# Nanobody vs. a DUF2170 domain-containing protein: what makes a binder better?

The target is a DUF2170 domain-containing protein from Gammaproteobacteria.

Target sequence: MNTQDLAIRFSELNGYQGYDFDCQLIPGDTDVLQIVVSDFEELPVYISTTETQILCISYLWSEDEVEQAKRAEMMELMLEINIPMPLSAFSKIGDKYVIFGALMADSSFEDIVHEVITLAENSVEAISAMTDFLK

Starting nanobody, numbered sequentially like the target: QVQLQESGGGLVQPGGSLRLSCAASGFTFSSYRMRWYRQAPGEEREFVAFILASSGVTNYADSVKGRFTISRDNGKNTLYLQMNSLKPEDTAVYFCVAVDGFANLSWGQGTQVTVSS

Predicted starting complex, target first:
């Protein structure tokens, strides 16, 4: 299922587990689907696909927002949280700190929707939990 | 194009209050994380407060906790900072900041706050 197919499928959802979804394809070098989950509008989920996986990403903050004296402690805590945090893990893309989830390319649409919701929920929790490390 | 215009700065005596406003346009304000930063002369910019759009989660720098309150009115596309019990060390240019879905920051021009007797 490519990003265009996913956009259609998400657009057809209405009131799924109390959430609504607003979807937008973002042009670029690769197709990216932006999904805005209701109640989490400021932390969109970005979906990209390859032959092997579906990658869901939420962007949290940039490197220049990190209190440098606390950077190592923050990264240690992120590594520790990656195990108990459901369906998501902290990482970096360039200068951006993210959380992401990866699914098999042939995952069901229901599994993809569940990943997107979980990632949006985790994004808000991540911002709240990590505020003390930011400047 | 994101546009942010701060207002409400000025000269105030220690212990006084000010309310800063930031008028936003050129983007869907209700979908953006918003922050206040400040920069005193000769210093690096410093985080003051943030507010999430939908959840309303807020946080503050330790130096302003209990004295400053960040808020937003999504219907008016406006961010606010209520500053109470002002101290001379609060003297700075205060910047409104919008954070997009890729965690890129857009900055306002700033408004000067001066706390002096």
């Amino acid at each position: 299922m490519n990003t265009q197919d996913l956009a259609i499928r998400f657009s057809e959802l209405n009131g799924y587990q109390g959430y609504d979804f607003d979807c937008q394809l973002i042009p670029g070098d690769t197709d990216v689907l932006q999904i805005v989950v209701s109640d989490f509008e400021e932390l969109p989920v970005y979906i990209s696909t390859t032959e092997t996986q579906i990658l869901c990403i939420s962007y949290l903050w940039s490197e220049d927002e990190v209190e440098q004296a606390k950077r190592a402690e923050m990264m240690e805590l992120m590594l520790e949280i990656n195990i108990p945090m459901p369906l998501s893990a902290f990482s970096k893309i360039g200068d951006k700190y993210v959380i992401f989830g990866a699914l098999m390319a042939d995952s069901s649409f229901e599994d993809i929707v569940h990943e997107v919701i979980t990632l949006a929920e985790n994004s808000v929790e991540a911002i709240s939990a990590m505020t003390d490390f930011l400047k | 194009q994101v546009q942010l215009q701060e207002s409400g700065g000025g000269l105030v005596q220690p212990g006084g209050s000010l309310r800063l406003s930031c008028a936003a346009s050129g983007f869907t304000f209700s979908s953006y994380r918003m922050r206040w930063y400040r920069q005193a002369p000769g210093e690096e910019r410093e985080f003051v407060a943030f507010i999430l759009a939908s959840s309303g989660v807020t946080n503050y720098a330790d130096s302003v906790k209990g004295r400053f309150t960040i808020s937003r009115d999504n219907g008016k596309n406006t961010l606010y900072l209520q500053m109470n019990s002002l101290k001379p060390e609060d003297t700075a240019v205060y910047f409104c900041v919008a954070v997009d879905g890729f965690a890129n920051l857009s900055w306002g021009q700033g408004t000067q706050v001066t706390v002096s007797s």

Every structure and every binding result below is computed; nothing here has been measured.

## Step 1: p.Arg33Glu/p.Asn104Tyr

Scoring of p.Arg33Glu/p.Asn104Tyr against the target is predicted to place it far below the baseline, which stays the starting design. In that design, the binder's Arg33 (CDR1) lies against the target's Glu42 and Leu43 and hydrogen-bonds to the backbone of Tyr59 and Leu60. The binder's Asn104 (CDR3) hydrogen-bonds to the target's Lys96. With both mutations, the model settles on no clear bound arrangement, so there are no new contacts to read. Putting a negative charge beside Glu42 probably hurts, but the pair can't be separated here.

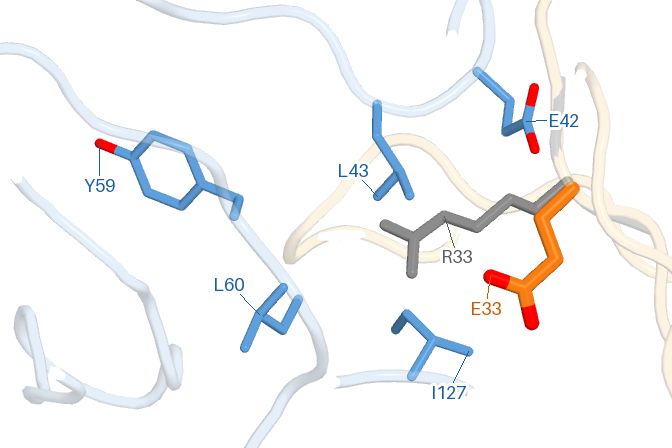
Close-up of p.Arg33Glu with the target's Glu42, Leu43, Tyr59, Leu60 and Ile127, the variant laid onto the earlier design's pose; old side chain gray, new one orange, target residues blue. These views use one predicted model apiece and draw its polar contacts as dashes; the text follows the consensus of the predictions, so the two can differ.

## Step 2: p.Gly101Asp

Against the baseline, the p.Gly101Asp variant is predicted to lose on affinity by a wide margin, so the starting design stays. Gly101 is in CDR3, where its backbone hydrogen-bonds to the target's Tyr46. With aspartate, the predicted binding arrangement is no longer reliable. A plausible reason is that glycine has no side chain to accommodate, while aspartate brings both bulk and charge.

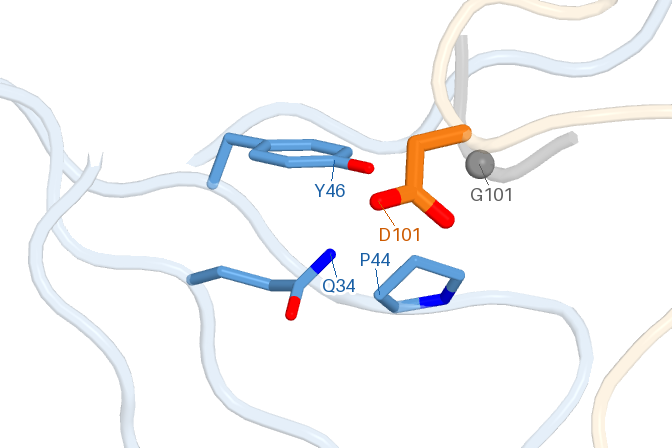
Close-up of p.Gly101Asp near the target's Gln34, Pro44 and Tyr46, with the variant laid onto the earlier design's pose.

## Step 3: p.Ser30Arg

Carrying p.Ser30Arg, the binder is probably a stronger binder than the baseline, and it becomes the new one. Ser30, in CDR1, only comes near the target's Glu41. Arg30 forms a salt bridge with it, and the binder's Arg72, in the framework, gains one with the target's Glu42. Swapping a small neutral side chain for a positive one likely suits this acidic patch.

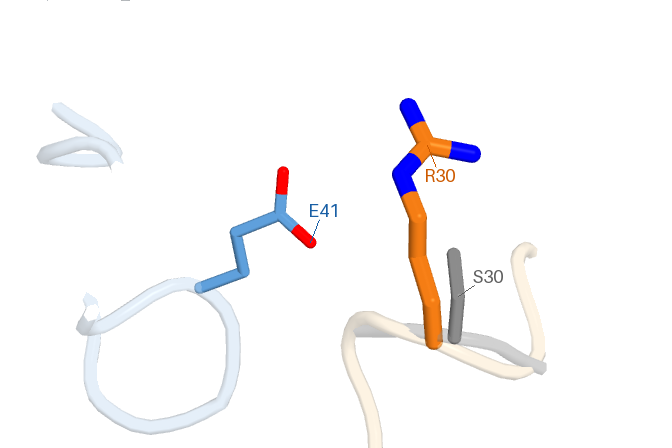
Close-up of p.Ser30Arg and the target's Glu41.

## Step 4: p.Ser31Lys

Due to p.Ser31Lys, the interaction is predicted to be reinforced, and this mutation is also carried forward. Next door in CDR1, Ser31 has only marginal contact with the target's Glu41 and Glu42. Lys31 instead forms a salt bridge with the target's Asp22. The binder's Tyr37 loses its hydrogen bond to the backbone of the target's Lys135, but the new charge pairing plausibly outweighs that.

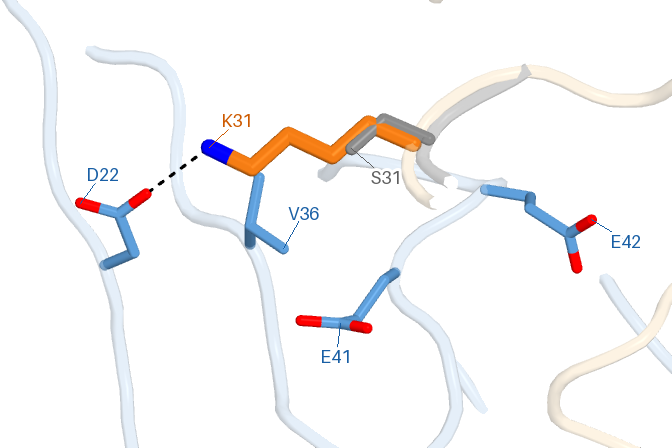
Close-up of p.Ser31Lys with the target's Asp22, Val36, Glu41 and Glu42.

## Step 5: p.Ser54Ala

Scoring of p.Ser54Ala against the target is predicted to place it about level with the baseline, so the Arg30/Lys31 design stays. Ser54, in CDR2, touches the target's Asp39 and makes a backbone hydrogen bond to Glu42. Ala54 rests on the target's Phe40 instead, and that hydrogen bond is no longer seen. Elsewhere, the binder's Tyr37 regains its bond to the Lys135 backbone and its Leu52 reaches the target's Leu43. These gains may offset the loss.

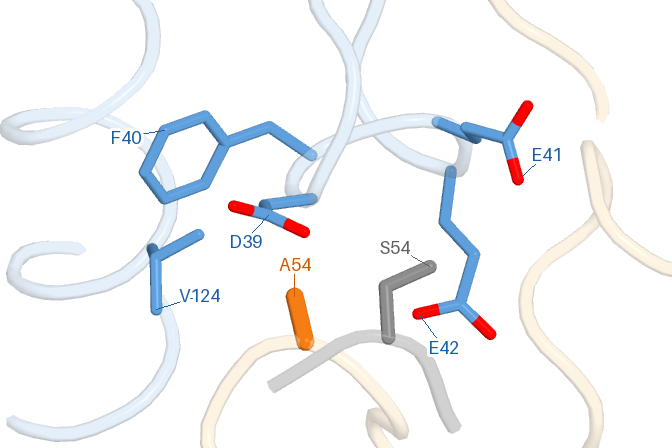
Close-up of p.Ser54Ala with the target's Asp39, Phe40, Glu41, Glu42 and Val124.

## Step 6: p.Arg35Asn/p.Asn104Trp

Against the baseline, the p.Arg35Asn/p.Asn104Trp variant is predicted to lose on affinity, again by a lot, and it is dropped. The binder's Arg35 (CDR1) has a salt bridge with the target's Glu65, while its Asn104 (CDR3) hydrogen-bonds to Lys96. The double mutant gives no trustworthy bound pose. Asparagine has no charge to offer Glu65, which probably matters, but tryptophan at 104 could be just as much to blame.

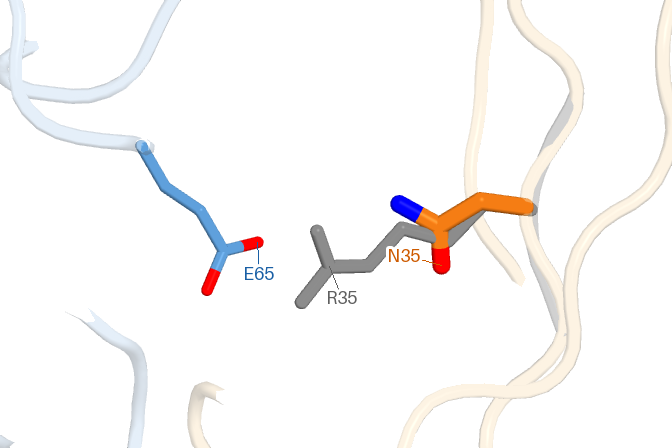
Close-up of p.Arg35Asn and the target's Glu65, with the variant laid onto the earlier design's pose.

## Step 7: p.Ser54Ile

Carrying p.Ser54Ile, the binder is probably a weaker binder than the baseline, which is unchanged. Ile54 lies against the target's Asp39 and Glu41, and the backbone hydrogen bond to Glu42 is absent. That absence can't be the whole story, because Ala54 lacks the bond too and comes out level. The likelier problem is a bulky, greasy side chain set against two acids. Extra contacts from the binder's Tyr37 to Lys135 and from its Leu52 to Leu43 don't rescue it.

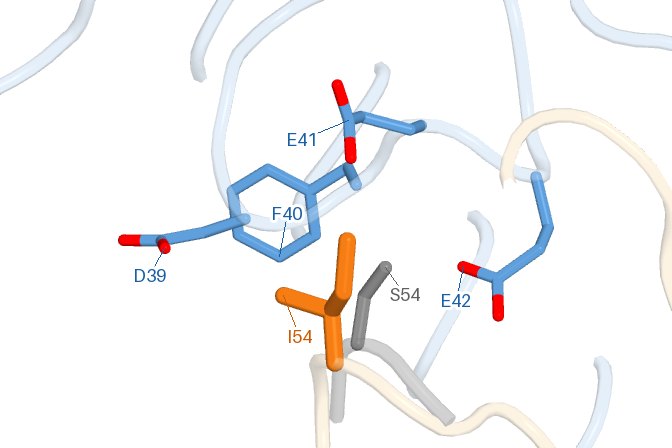
Close-up of p.Ser54Ile with the target's Asp39, Phe40, Glu41 and Glu42.

## Step 8: p.Leu52Pro

Due to p.Leu52Pro, the interaction is predicted to be badly undermined, so the baseline stays put. Leu52, in CDR2, sits against the target's Ile127. Pro52 loses that contact and merely approaches Glu42. The binder's Arg33 also loses its contact with the target's Leu43 and its hydrogen bond to the Tyr59 backbone. Proline is smaller than leucine and stiffens the chain, which may explain why the damage spreads.

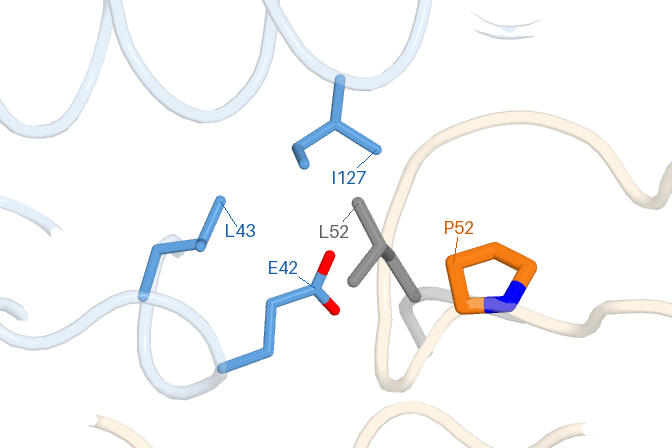
Close-up of p.Leu52Pro with the target's Glu42, Leu43 and Ile127.

## Step 9: p.Val99Ile/p.Leu105Lys

Scoring of p.Val99Ile/p.Leu105Lys against the target is predicted to place it above the baseline, and both mutations are carried forward. In CDR3, Leu105 lies against the target's Glu65, whereas Lys105 forms a salt bridge with Asp64. Val99 has no steady target contact, and Ile99 only comes close to Glu65. The binder's Asn59 loses a hydrogen bond to Thr131, while its Val57 gains contact with Ser128. The lysine's charge is the more visible improvement, though nothing here isolates it from Ile99.

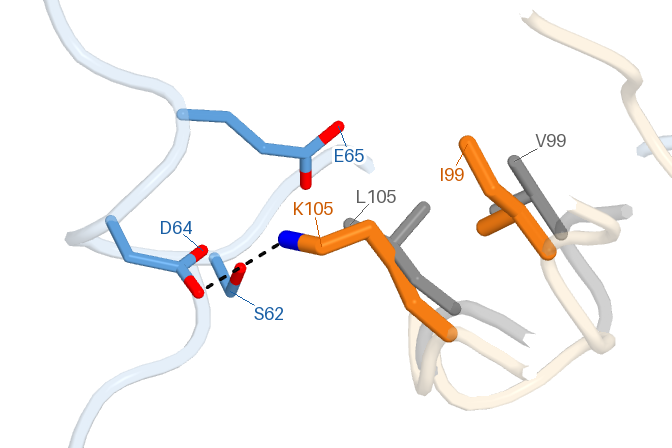
Close-up of p.Val99Ile/p.Leu105Lys with the target's Ser62, Asp64 and Glu65.

## Step 10: p.Gly101Asp, on the new baseline

Against the baseline, the p.Gly101Asp variant is predicted to lose on affinity, once more heavily, and is not kept. Gly101 still makes its backbone hydrogen bond to the target's Tyr46, and aspartate again leaves no dependable pose. The added positive charges at 30, 31 and 105 don't make this mutation tolerable, which fits the idea that the spot has little room for a charged side chain.

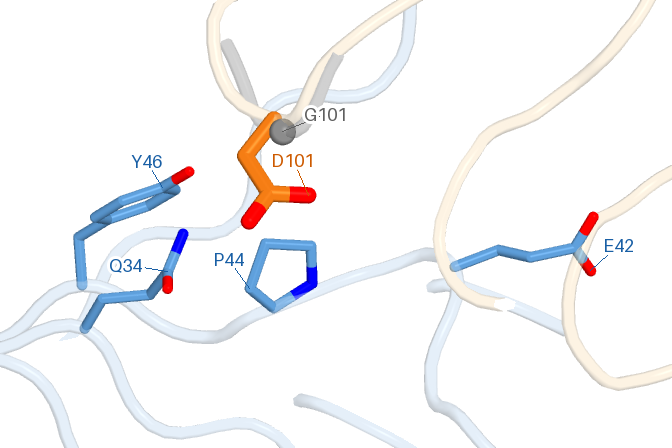
Close-up of p.Gly101Asp near the target's Gln34, Glu42, Pro44 and Tyr46, with the variant laid onto the earlier design's pose.

## Step 11: p.Tyr32Phe

Carrying p.Tyr32Phe, the binder is probably no different a binder from the baseline, which is retained. Tyr32, in CDR1, has only slight contact with the target's Glu42, and so does Phe32. The mutation removes just a hydroxyl, which evidently does little in this model. The binder's Ser54 picks up contact with the target's Phe40, without a visible benefit.

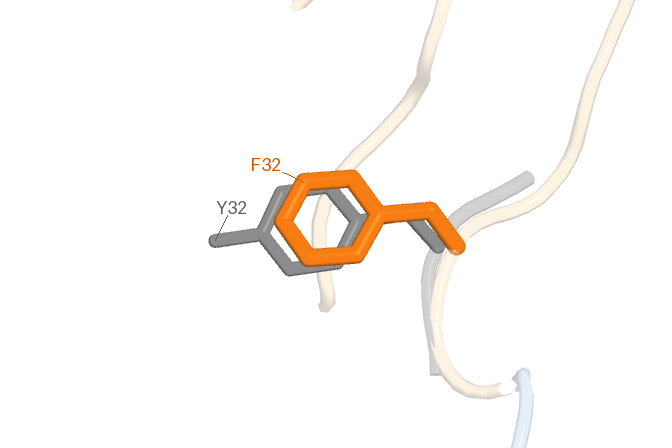
Close-up of p.Tyr32Phe, where no target residue is close enough to be drawn.

## Step 12: p.Arg30His/p.Ser54Thr

Due to p.Arg30His/p.Ser54Thr, the interaction is predicted to be undermined, so Arg30 and Ser54 stay. His30 still touches the target's Glu41 but loses the salt bridge. Thr54 keeps a hydrogen bond to the Asp39 backbone, but loses its hydrogen bonds to Glu42 and its contact with Val124. Weaker pairing with the acids is a reasonable explanation, but the two mutations can't be told apart from this result.

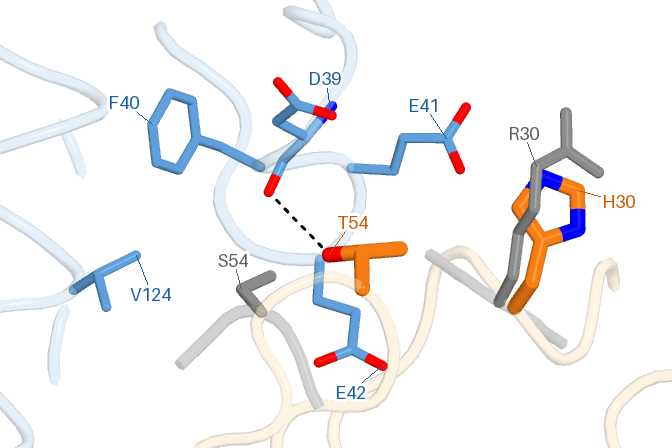
Close-up of p.Arg30His/p.Ser54Thr with the target's Asp39, Phe40, Glu41, Glu42 and Val124.

## Step 13: p.Gly101Asn/p.Phe102Val

Scoring of p.Gly101Asn/p.Phe102Val against the target is predicted to place it far below the baseline, so neither is kept. The binder's Phe102 normally nestles among the target's Ile26, Tyr46 and Tyr59, next to Gly101's backbone bond to Tyr46. In the variant, the whole pose changes: Asn101 bonds to the Asp39 backbone and Val102 lies against Glu42. Valine is smaller and not aromatic, so it probably anchors less well, but Asn101 may contribute too.

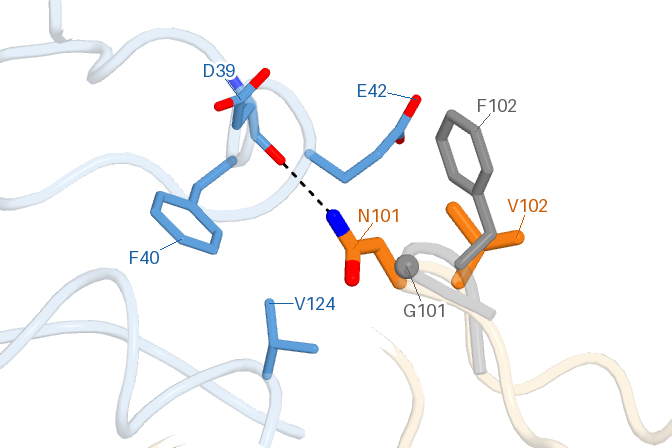
Close-up of p.Gly101Asn/p.Phe102Val with the target's Asp39, Phe40, Glu42 and Val124, the old binder laid onto the new pose.

## Step 14: p.Arg35Tyr/p.Lys105Phe

Against the baseline, the p.Arg35Tyr/p.Lys105Phe variant is predicted to lose on affinity by a large margin, and the baseline holds. Arg35 has a salt bridge with the target's Glu65 and a hydrogen bond to the Lys135 backbone; Tyr35 keeps neither and just grazes Ile127. Phe105 rests on Glu65 in place of Lys105's salt bridge with Asp64. Two positive charges facing acids are gone, which likely hurts, in unknown shares.

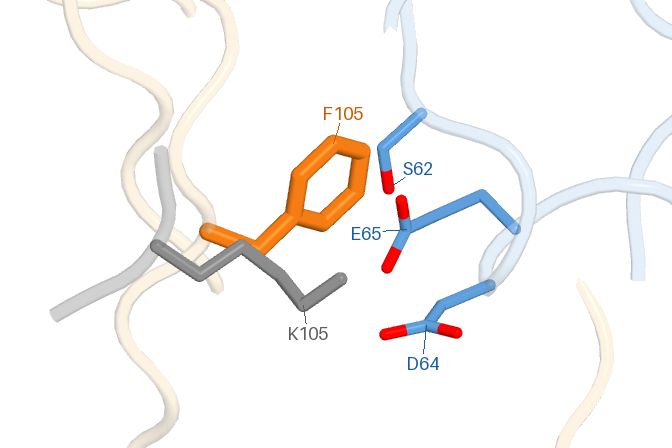
Close-up of p.Lys105Phe with the target's Ser62, Asp64 and Glu65.

## Step 15: p.Arg30Ser

Carrying p.Arg30Ser, the binder is probably no different a binder from the baseline, so Arg30 stays by default. Ser30 replaces the salt bridge to the target's Glu41 with a hydrogen bond. That polar contact may be enough now that other positive charges are in place. It also means that losing the Arg30 salt bridge doesn't by itself account for step 12.

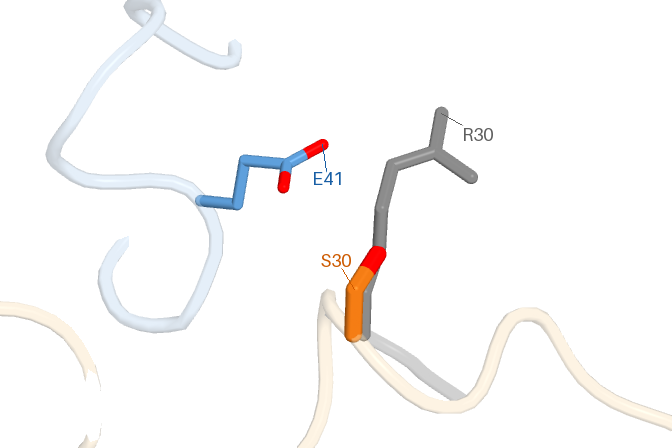
Close-up of p.Arg30Ser and the target's Glu41.

## Step 16: p.Arg35Asn

Due to p.Arg35Asn, the interaction is predicted to be severely undermined, and the baseline stands. Tested alone this time, Asn35 loses both the salt bridge with the target's Glu65 and the hydrogen bond to the Lys135 backbone. The binder's Leu52 also loses Ile127, and its Arg72 loses Glu42. A short, neutral side chain is probably no substitute for arginine here.

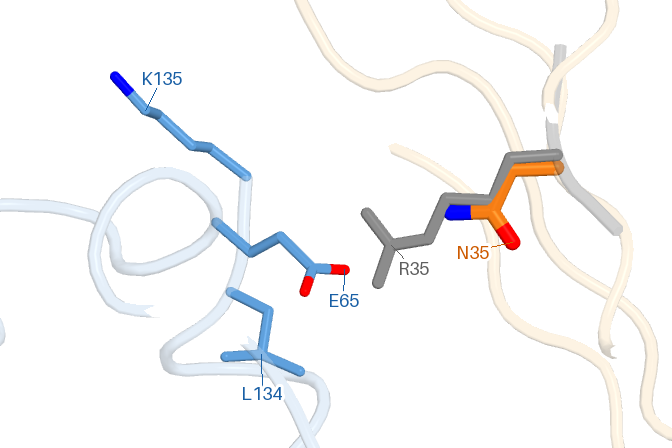
Close-up of p.Arg35Asn with the target's Glu65, Leu134 and Lys135.

## Where this ends up

The best design is the one from step 9, carrying p.Ser30Arg/p.Ser31Lys/p.Val99Ile/p.Leu105Lys. It is predicted to bind far better than the start.

Final sequence: QVQLQESGGGLVQPGGSLRLSCAASGFTFRKYRMRWYRQAPGEEREFVAFILASSGVTNYADSVKGRFTISRDNGKNTLYLQMNSLKPEDTAVYFCVAIDGFANKSWGQGTQVTVSS

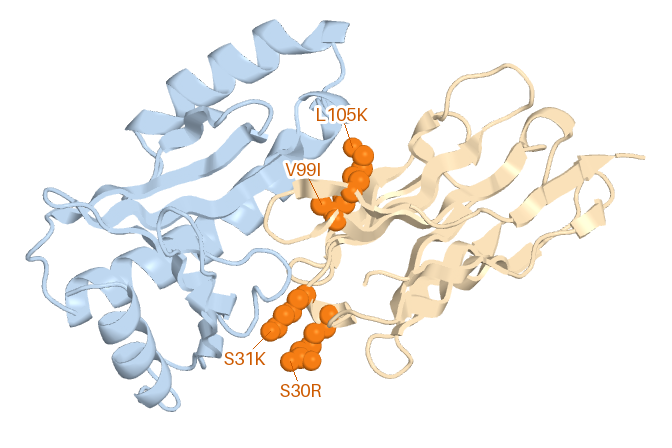
The whole final complex, target pale blue and binder pale orange, with the side chains that differ from the start as orange spheres.

## What this target wants from a binder

The predictions favor positive charge facing the target's acids. Arg35 is the clearest case: it pairs with Glu65, and asparagine alone is costly. Lys31 helps by reaching Asp22. Lys105, opposite Asp64, looks useful, but it was only tested alongside other mutations. Arg30 helps when introduced, yet serine does as well later, so its value depends on the background. Arg33 likely needs to stay positive near Glu42, with the caveat that its only test was a double mutant.

Between those charges, the predictions favor a greasy Leu52 against Ile127, with proline avoided, and probably an aromatic Phe102 among Ile26, Tyr46 and Tyr59. Position 101 is best left as glycine: aspartate fails in two backgrounds, and asparagine fails alongside Val102. At 54, keep it small: serine and alanine come out level, isoleucine is worse, and threonine is doubtful. Asn104 bonds to Lys96, and replacing it with a large aromatic is unproven, since both attempts came with a second mutation. Tyr32 can lose its hydroxyl at no predicted cost.